# Reading a nanobody interface on a WbqC family protein

A helical aspartate marks the spot where two loops of a nanobody meet on this target, a bacterial WbqC family protein. Nearby lies a stretch of largely nonpolar helix surface, bordered by loops and a short strand. All structures here are predicted, and every verdict on binding is computed from them rather than measured.

Target sequence: MTDRTSAAVAAPAAARAHCVVVSQPMYFPWVGMLEQIRLADTFVFYDDVQFARRSFTKRVQLKTAQGVRWMSVPLRAPGFDDRIDEVEVDDSEGWREQHRAQLAQSCRGAPHLQDALALLDGVLGLPTTSLCELARASMVALADYFGLAAGTAFRDSSRLGVPGAKTVRLLDICRHVGAARYVTGHGASRYLEHARFDEAGIAVEYMDYQLRPYAQGHGAFTPYVSALDLVANCGREGARHIVSGTIGWREMLARQAAAAPAPARAEED

Starting nanobody: QLQLVESGGGLVQAGGSMRLSCAASRNIENYIMGWHRQAPGKQRELVAKIFLRFTMYADSVKGRFTISRDNTKNTVYLQMNSLKVEDTAVYYCAASRIATLEKYWGQGTQVTVSS

Backbone model:
């Protein structure tokens, strides 16, 4: 018998509240999603909500000589009301080879380019045409590469049996997984009814991103590109850039009232 | 270092069932887990693998074998039904990460199907 009792006892994090994140699956997302995976005890892929055609489920940015460009997965004619878990990729366009070429060009000369290509090849080699499954696998592969998810349980909202929408559903998911903390990105501030969480004894916290520069190609640093860029440029040591904490929802809203509009990553937040 | 230990092998009559287990020394949720087998005089072949919600099976075992896992026990299973004499082999548990060619292997467990 391994000494699981010692590990459980040593987890003073057992004194810390169980943290849940609920987020849409995203295709090789920016580092901010890895931050959320690192903090989560349970990470719920929000895979049964309506697909937004410009969502990060299907696309991510890379730096190029011509500026920041989208790397987008072509889709088989998704219906207006399709859920994320119903969207299929369109393999008729050779997009998998195109994405590989885009990544290789974006990160040409980077010391760990082969690691980034291996992650891309591994995910895109999975035997599926589901966009949701590819996006989910890309997030898990990135988290595994940086060693971020050893203590994280991954769940899918489509398999929880929790009905409903918006704040009420998110609250019910939190109750279902036994959470005392709900950590989310900035986009949730548009619709989340924080008082309902307070009444349920669940602390709502927002990401307080510490977006630390690393050497990138193609000009000035930006954190809003795929974490494959971090892989290519930093390798496994890139985990040192994935250290952000959280702030409570009252402080988050106060900061928003005093500050400039949020960055373009608000959708996943 | 990930360690894998198989159990559950043994002797079974054709048409019977057997369940193999592979206990891992740490959390396996992010690994590609699989079963391979090697019959006498033959090359090792993939039987089944599992990653997240994906499963894949060799054609020779589809419909008869089921791979599954219990992440709370860090254990992968291979349920083998409708066993045939040609399923006789040493069965190995394997694990790999998606971004690396490095594989971890168990020591193997003998499955013998008698007619």
């Amino acid at each position: 018998m391994t000494d699981r009792t010692s590990a459980a006892v040593a987890a003073p994090a057992a004194a810390r509240a169980h943290c849940v994140v609920v987020s849409q699956p995203m295709y090789f997302p920016w580092v901010g999603m890895l931050e959320q995976i690192r903090l989560a005890d349970t990470f719920v892929f929000y895979d049964d909500v309506q697909f937004a055609r410009r969502s990060f489920t299907k696309r991510v940015q890379l730096k190029t000589a011509q500026g920041v460009r989208w790397m987008s997965v072509p889709l088989r004619a998704p219906g207006f009301d399709d859920r994320i878990d119903e969207v299929e990729v369109d393999d008729s366009e050779g997009w998998r080879e195109q994405h590989r070429a885009q990544l290789a060009q974006s990160c040409r000369g980077a010391p760990h380019l082969q690691d980034a290509l291996a992650l891309l090849d591994g995910v895109l080699g999975l035997p599926t045409t589901s966009l949701c499954e590819l996006a989910r696998a890309s997030m898990v592969a990135l988290a595994d590469y940086f060693g971020l998810a050893a203590g994280t349980a991954f769940r899918d909202s489509s398999r929880l049996g929790v009905p409903g929408a918006k704040t009420v559903r998110l609250l019910d998911i939190c109750r279902h997984v036994g959470a005392a903390r709900y950590v989310t990105g900035h986009g949730a501030s548009r619709y989340l009814e924080h008082a309902r969480f307070d009444e349920a004894g669940i602390a709502v916290e927002y990401m307080d991103y510490q977006l630390r520069p690393y050497a990138q190609g193609h000009g000035a640093f930006t954190p809003y590109v795929s974490a494959l860029d971090l892989v290519a440029n930093c390798g496994r040591e890139g985990a040192r850039h994935i250290v952000s904490g959280t702030i409570g929802w009252r402080e988050m809203l106060a900061r928003q009232a005093a500050a400039a509009p949020a960055p373009a990553r608000a959708e996943e937040d | 270092q990930l360690q894998l230990v198989e159990s559950g092998g043994g002797l079974v009559q054709a048409g019977g069932s057997m369940r193999l287990s592979c206990a891992a020394s740490r959390n396996i949720e992010n690994y590609i887990m699989g079963w391979h087998r090697q019959a006498p005089g033959k090359q090792r072949e993939l039987v089944a693998k599992i990653f997240l919600r994906f499963t894949m099976y060799a054609d020779s075992v589809k419909g008869r074998f089921t791979i599954s896992r219990d992440n709370t026990k860090n254990t992968v299973y291979l349920q083998m039904n409708s066993l045939k004499v040609e399923d006789t082999a040493v069965y190995y548990c394997a694990a790999s990460r998606i971004a690396t060619l490095e594989k971890y292997w168990g020591q193997g467990t003998q499955v013998t199907v008698s007619s």

Numbering runs sequentially along each chain and follows no antibody scheme. The aspartate is target Asp144, which touches binder Asn30 in CDR1 and forms a salt bridge with binder Arg97 in CDR3. In CDR2, binder Phe51, Leu52 and Phe54 cover a patch that includes target Leu126, Glu133 and Val140. Each mutant is made from the best design so far, the incumbent, and compared with it.

## Threonine 100 to phenylalanine

Following threonine 100 to phenylalanine in CDR3, the binder is predicted to bind more strongly. The threonine has no steady contact, whereas the phenylalanine rests against target Tyr145 and Arg236. Binder Ala99 also gains contact with Tyr145 and a backbone hydrogen bond to Arg236. Elsewhere, binder Phe54 reaches target Pro127, while binder Ile98 leaves target Ala141.

An aromatic ring pairs well with both tyrosine and the flat end of arginine, which plausibly explains the gain. This mutant becomes the incumbent.

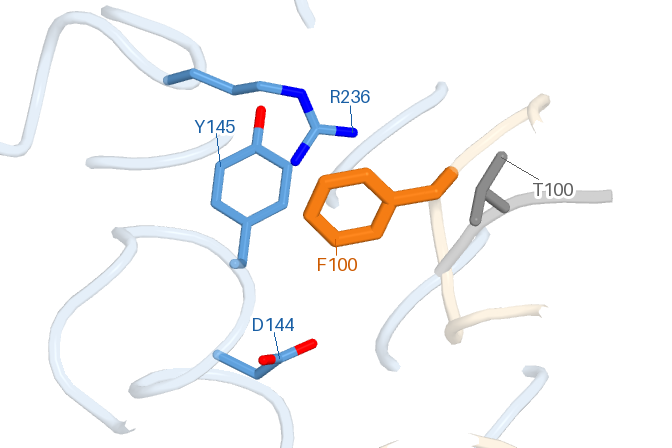
Threonine 100 (gray) to phenylalanine (orange), with target Asp144, Tyr145 and Arg236 in blue. Only one of the repeated predictions is pictured each time, with dashes for its possible hydrogen bonds; the text follows the consensus of the predictions, so the two can differ.

## Arginine 26 to serine

With arginine 26 changed to serine, the binder is expected to bind about as tightly as the incumbent. Neither side chain makes lasting contact from this CDR1 position, so there is probably little to gain or lose. Arg26 stays.

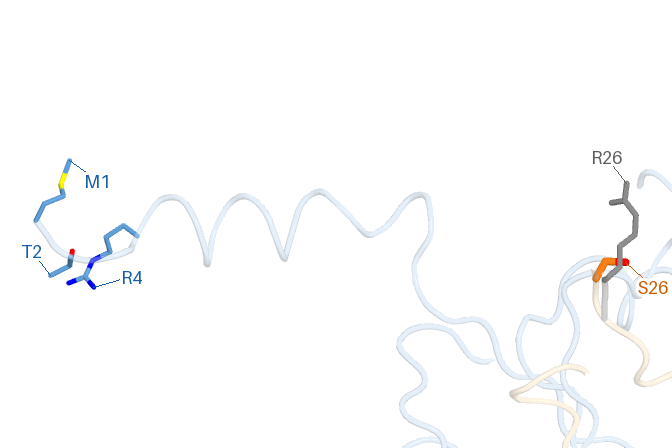
Arginine 26 to serine, with target Met1, Thr2 and Arg4.

## Glutamate 29 to tyrosine

The prediction for glutamate 29 to tyrosine, in CDR1, is a neutral change. The glutamate only grazes target Thr152 and Phe154, while the tyrosine settles against Val140 and Phe154. Other gains include a salt bridge from binder Arg53 to target Asp47, but binder Phe54 and Ala99 lose target Pro127 and Tyr145, respectively. These shifts may cancel out, and the incumbent stands.

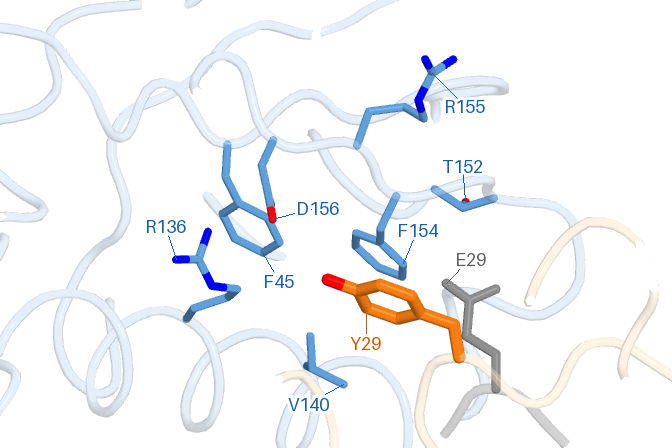
Glutamate 29 to tyrosine, with target residues including Val140, Thr152 and Phe154.

## Phenylalanine 54 to leucine

The computed effect of phenylalanine 54 to leucine is strongly unfavorable for binding. The CDR2 ring lies across target Leu126, Pro127, Thr128 and Glu133, but the leucine mutant cannot be placed reliably on the target. With no new contacts to read, the cause is unclear, though hydrophobicity alone seems insufficient here. The substitution is dropped.

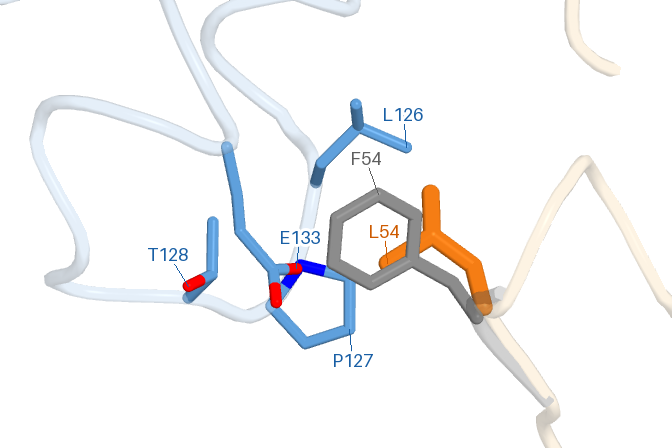
Phenylalanine 54 to leucine, laid onto the incumbent's pose, with target Leu126, Pro127, Thr128 and Glu133.

## Phenylalanine 100 to aspartate

Following phenylalanine 100 to aspartate, predicted binding is far weaker. The ring that meets target Tyr145 and Arg236 is gone, and no trustworthy pose emerges. Aspartate could in principle pair with that arginine, but it offers little packing surface and may be repelled by target Asp144. Phe100 stays.

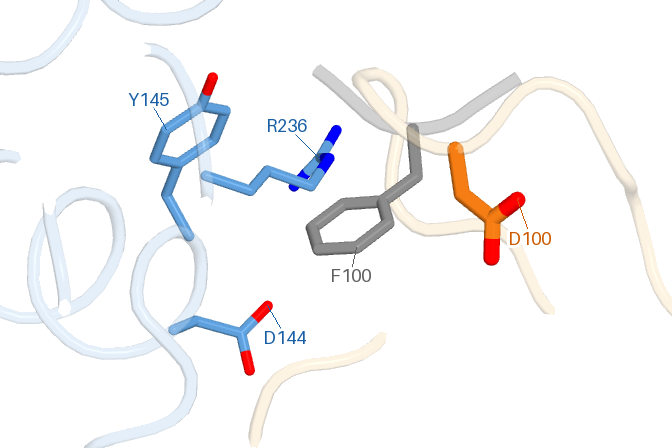
Phenylalanine 100 to aspartate, laid onto the incumbent's pose, with target Asp144, Tyr145 and Arg236.

## Isoleucine 98 to phenylalanine

After isoleucine 98 to phenylalanine, the binder is expected to bind far less tightly. This CDR3 isoleucine sits against target Leu119 and Gly122, whereas the mutant's placement is uncertain. Glycine lets a partner approach a helix closely, and a rigid ring may be too large for that fit. The incumbent is kept.

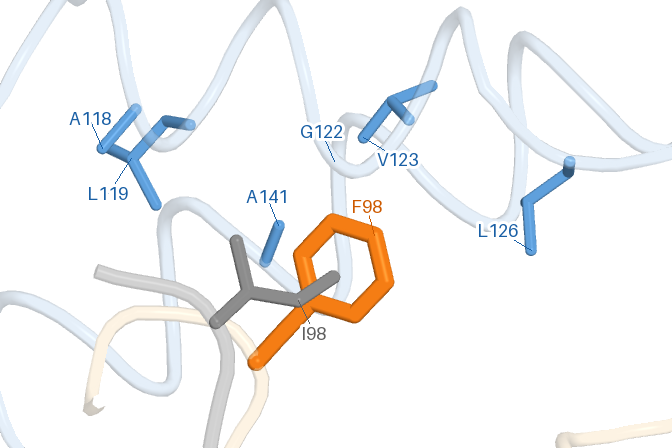
Isoleucine 98 to phenylalanine, with target residues including Leu119, Gly122 and Val123.

## Arginine 53 to tryptophan

Arginine 53 to tryptophan, in CDR2, is a predicted setback. The arginine forms a salt bridge with target Asp156 and leans on Arg159, despite the like charges of target Arg136 and Arg159. Tryptophan touches Asp156 and Arg159 and replaces the salt bridge with a hydrogen bond. Its bulky, mostly nonpolar ring may suit this charged patch poorly. Arg53 remains.

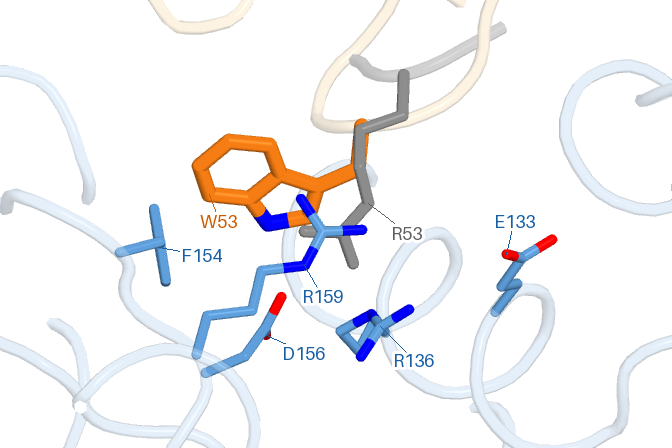
Arginine 53 to tryptophan, with target residues including Arg136, Asp156 and Arg159.

## Isoleucine 98 to valine

The modelled effect of isoleucine 98 to valine is unfavorable for binding. Valine, one carbon smaller, keeps target Leu119 but no longer reaches Gly122. Together with the phenylalanine result, this suggests a space with a narrow tolerance for size. Ile98 is retained.

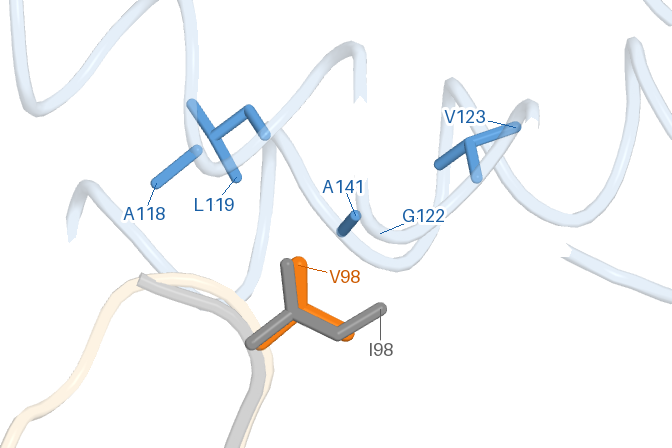
Isoleucine 98 to valine, with target residues including Ala118, Leu119 and Gly122.

## Phenylalanine 100 to glutamine

Following phenylalanine 100 to glutamine, the binder is predicted to bind more weakly. Glutamine loses target Tyr145 and merely brushes Arg236, whose hydrogen bond to the backbone of binder Ala99 disappears. Binder Ile98 shifts from target Leu119 to Val123 and Ala141. Threonine, aspartate and glutamine all trail phenylalanine, suggesting that a broad nonpolar face helps seat CDR3. The incumbent stands.

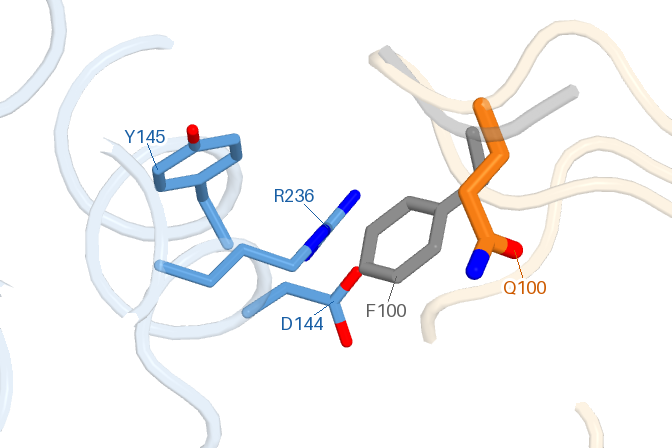
Phenylalanine 100 to glutamine, with target Asp144, Tyr145 and Arg236.

## Asparagine 30 to leucine

With asparagine 30 changed to leucine, the binder is expected to bind more tightly. Both residues touch target Asp144 from CDR1, but leucine also reaches Phe154, and binder Phe100 picks up contact with Asp144. Nonpolar packing against the target's phenylalanine is a likely reason for the gain. This mutant, carrying Leu30 and Phe100, becomes the incumbent.

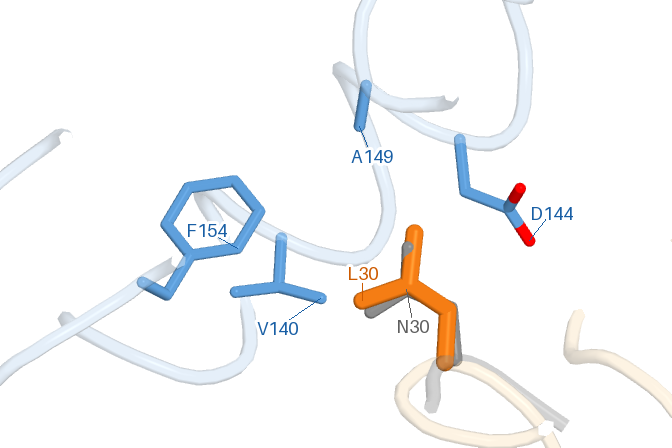
Asparagine 30 to leucine, with target Val140, Asp144, Ala149 and Phe154.

## Alanine 99 to glutamine

The prediction for alanine 99 to glutamine is a large setback. This CDR3 alanine nestles among target Ala118, Leu119 and Tyr145, with its backbone hydrogen-bonded to Arg236. The mutant finds no convincing arrangement on the target, probably because a long polar side chain cannot fit where a methyl group sits. Ala99 stays.

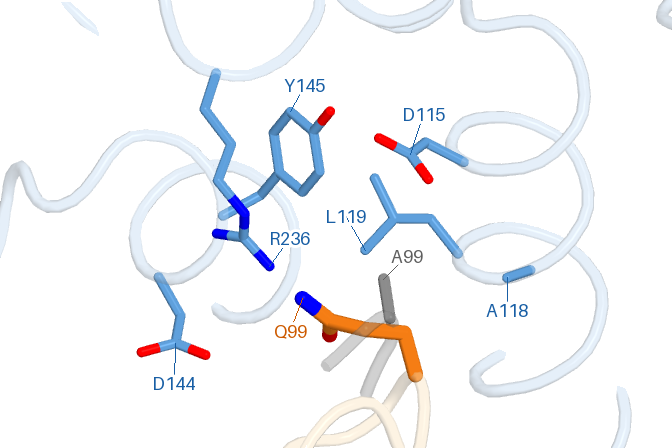
Alanine 99 to glutamine, with target residues including Ala118, Leu119, Tyr145 and Arg236.

## Glutamate 29 to isoleucine

Glutamate 29 to isoleucine is computed to be unfavorable for binding. The glutamate's light touch on target Thr152 and Phe154 gives way to no persistent contact. Glutamate and tyrosine may have a reach that isoleucine lacks, although such faint contacts explain the result only in part. Glu29 is kept.

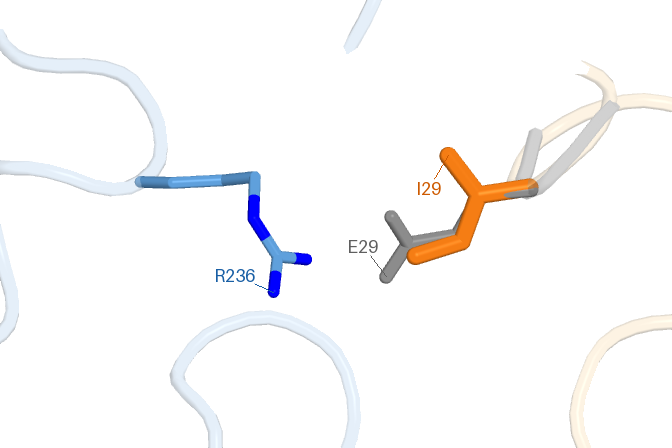
Glutamate 29 to isoleucine, with the incumbent laid onto the mutant's pose and target Arg236 drawn.

## Phenylalanine 54 to isoleucine

Following phenylalanine 54 to isoleucine, the binder is predicted to bind far more strongly. Isoleucine meets the same target residues as the ring, Leu126, Pro127, Thr128 and Glu133, while binder Ala99 loses target Tyr145. The contacts therefore do not explain the gain.

Leucine has the same atoms yet fares far worse, so shape probably matters. Isoleucine branches nearer the backbone and may fit this surface, or steady CDR2, better than either alternative. Ile54 joins Leu30 and Phe100 in the new incumbent.

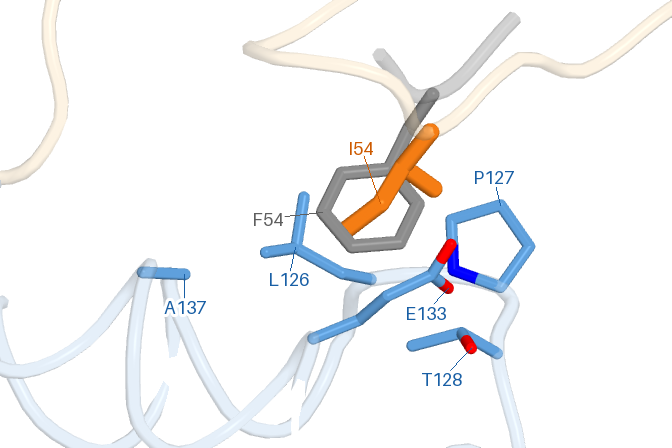
Phenylalanine 54 to isoleucine, with target Leu126, Pro127, Thr128, Glu133 and Ala137.

## Arginine 53 to glutamate

After arginine 53 to glutamate, the binder is expected to bind about as tightly as the incumbent. Glutamate gives up the salt bridge to target Asp156 and only skims Glu133 and Arg159. It also removes a positive charge from beside target Arg136 and Arg159, which may compensate. Since tryptophan removes that charge too and fares worse than arginine, a flexible polar side chain may matter more than the sign of its charge. Arg53 stays.

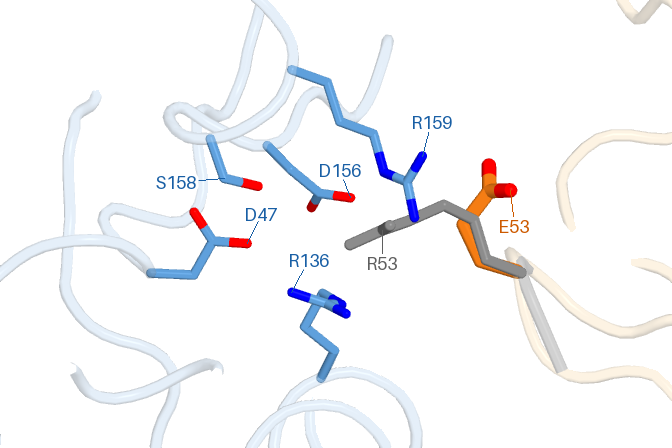
Arginine 53 to glutamate, with target residues including Arg136, Asp156 and Arg159.

## What this target wants from a binder

The best design combines threonine 100 to phenylalanine, asparagine 30 to leucine and phenylalanine 54 to isoleucine. It ranks far above the start in predicted binding, and its interface is modelled with confidence.

Final nanobody: QLQLVESGGGLVQAGGSMRLSCAASRNIELYIMGWHRQAPGKQRELVAKIFLRITMYADSVKGRFTISRDNTKNTVYLQMNSLKVEDTAVYYCAASRIAFLEKYWGQGTQVTVSS

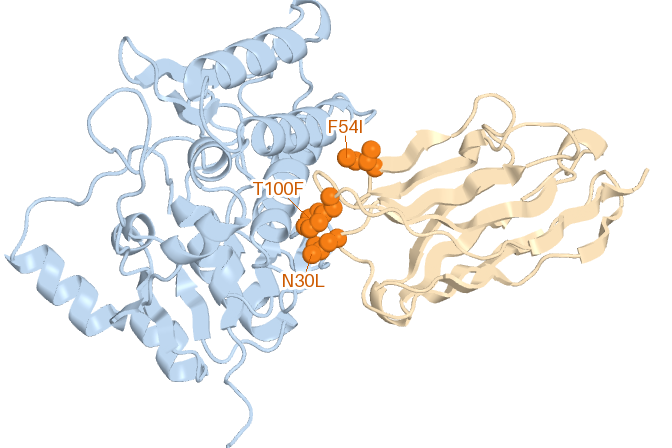
The final complex, with the target pale blue, the binder pale orange and side chains that differ from the start as orange spheres.

The predictions favor closely fitted nonpolar side chains in all three binder loops. In CDR3, that means isoleucine at 98 against target Leu119 and Gly122, a small alanine at 99, and phenylalanine at 100 against target Tyr145 and Arg236. In CDR2 they favor isoleucine at 54 on the target loop around Pro127, and in CDR1 leucine at 30 beside target Phe154. Binder Phe51, Leu52 and Met56 add packing, and binder Arg97 keeps its salt bridge to target Asp144, though no mutant tests these positions.

The predictions tolerate serine at binder position 26, tyrosine at 29 and glutamate at 53. They disfavor isoleucine at 29, tryptophan at 53, valine at 98 and glutamine at 100. The substitutions they most strongly advise against are leucine at 54, phenylalanine at 98, glutamine at 99 and aspartate at 100.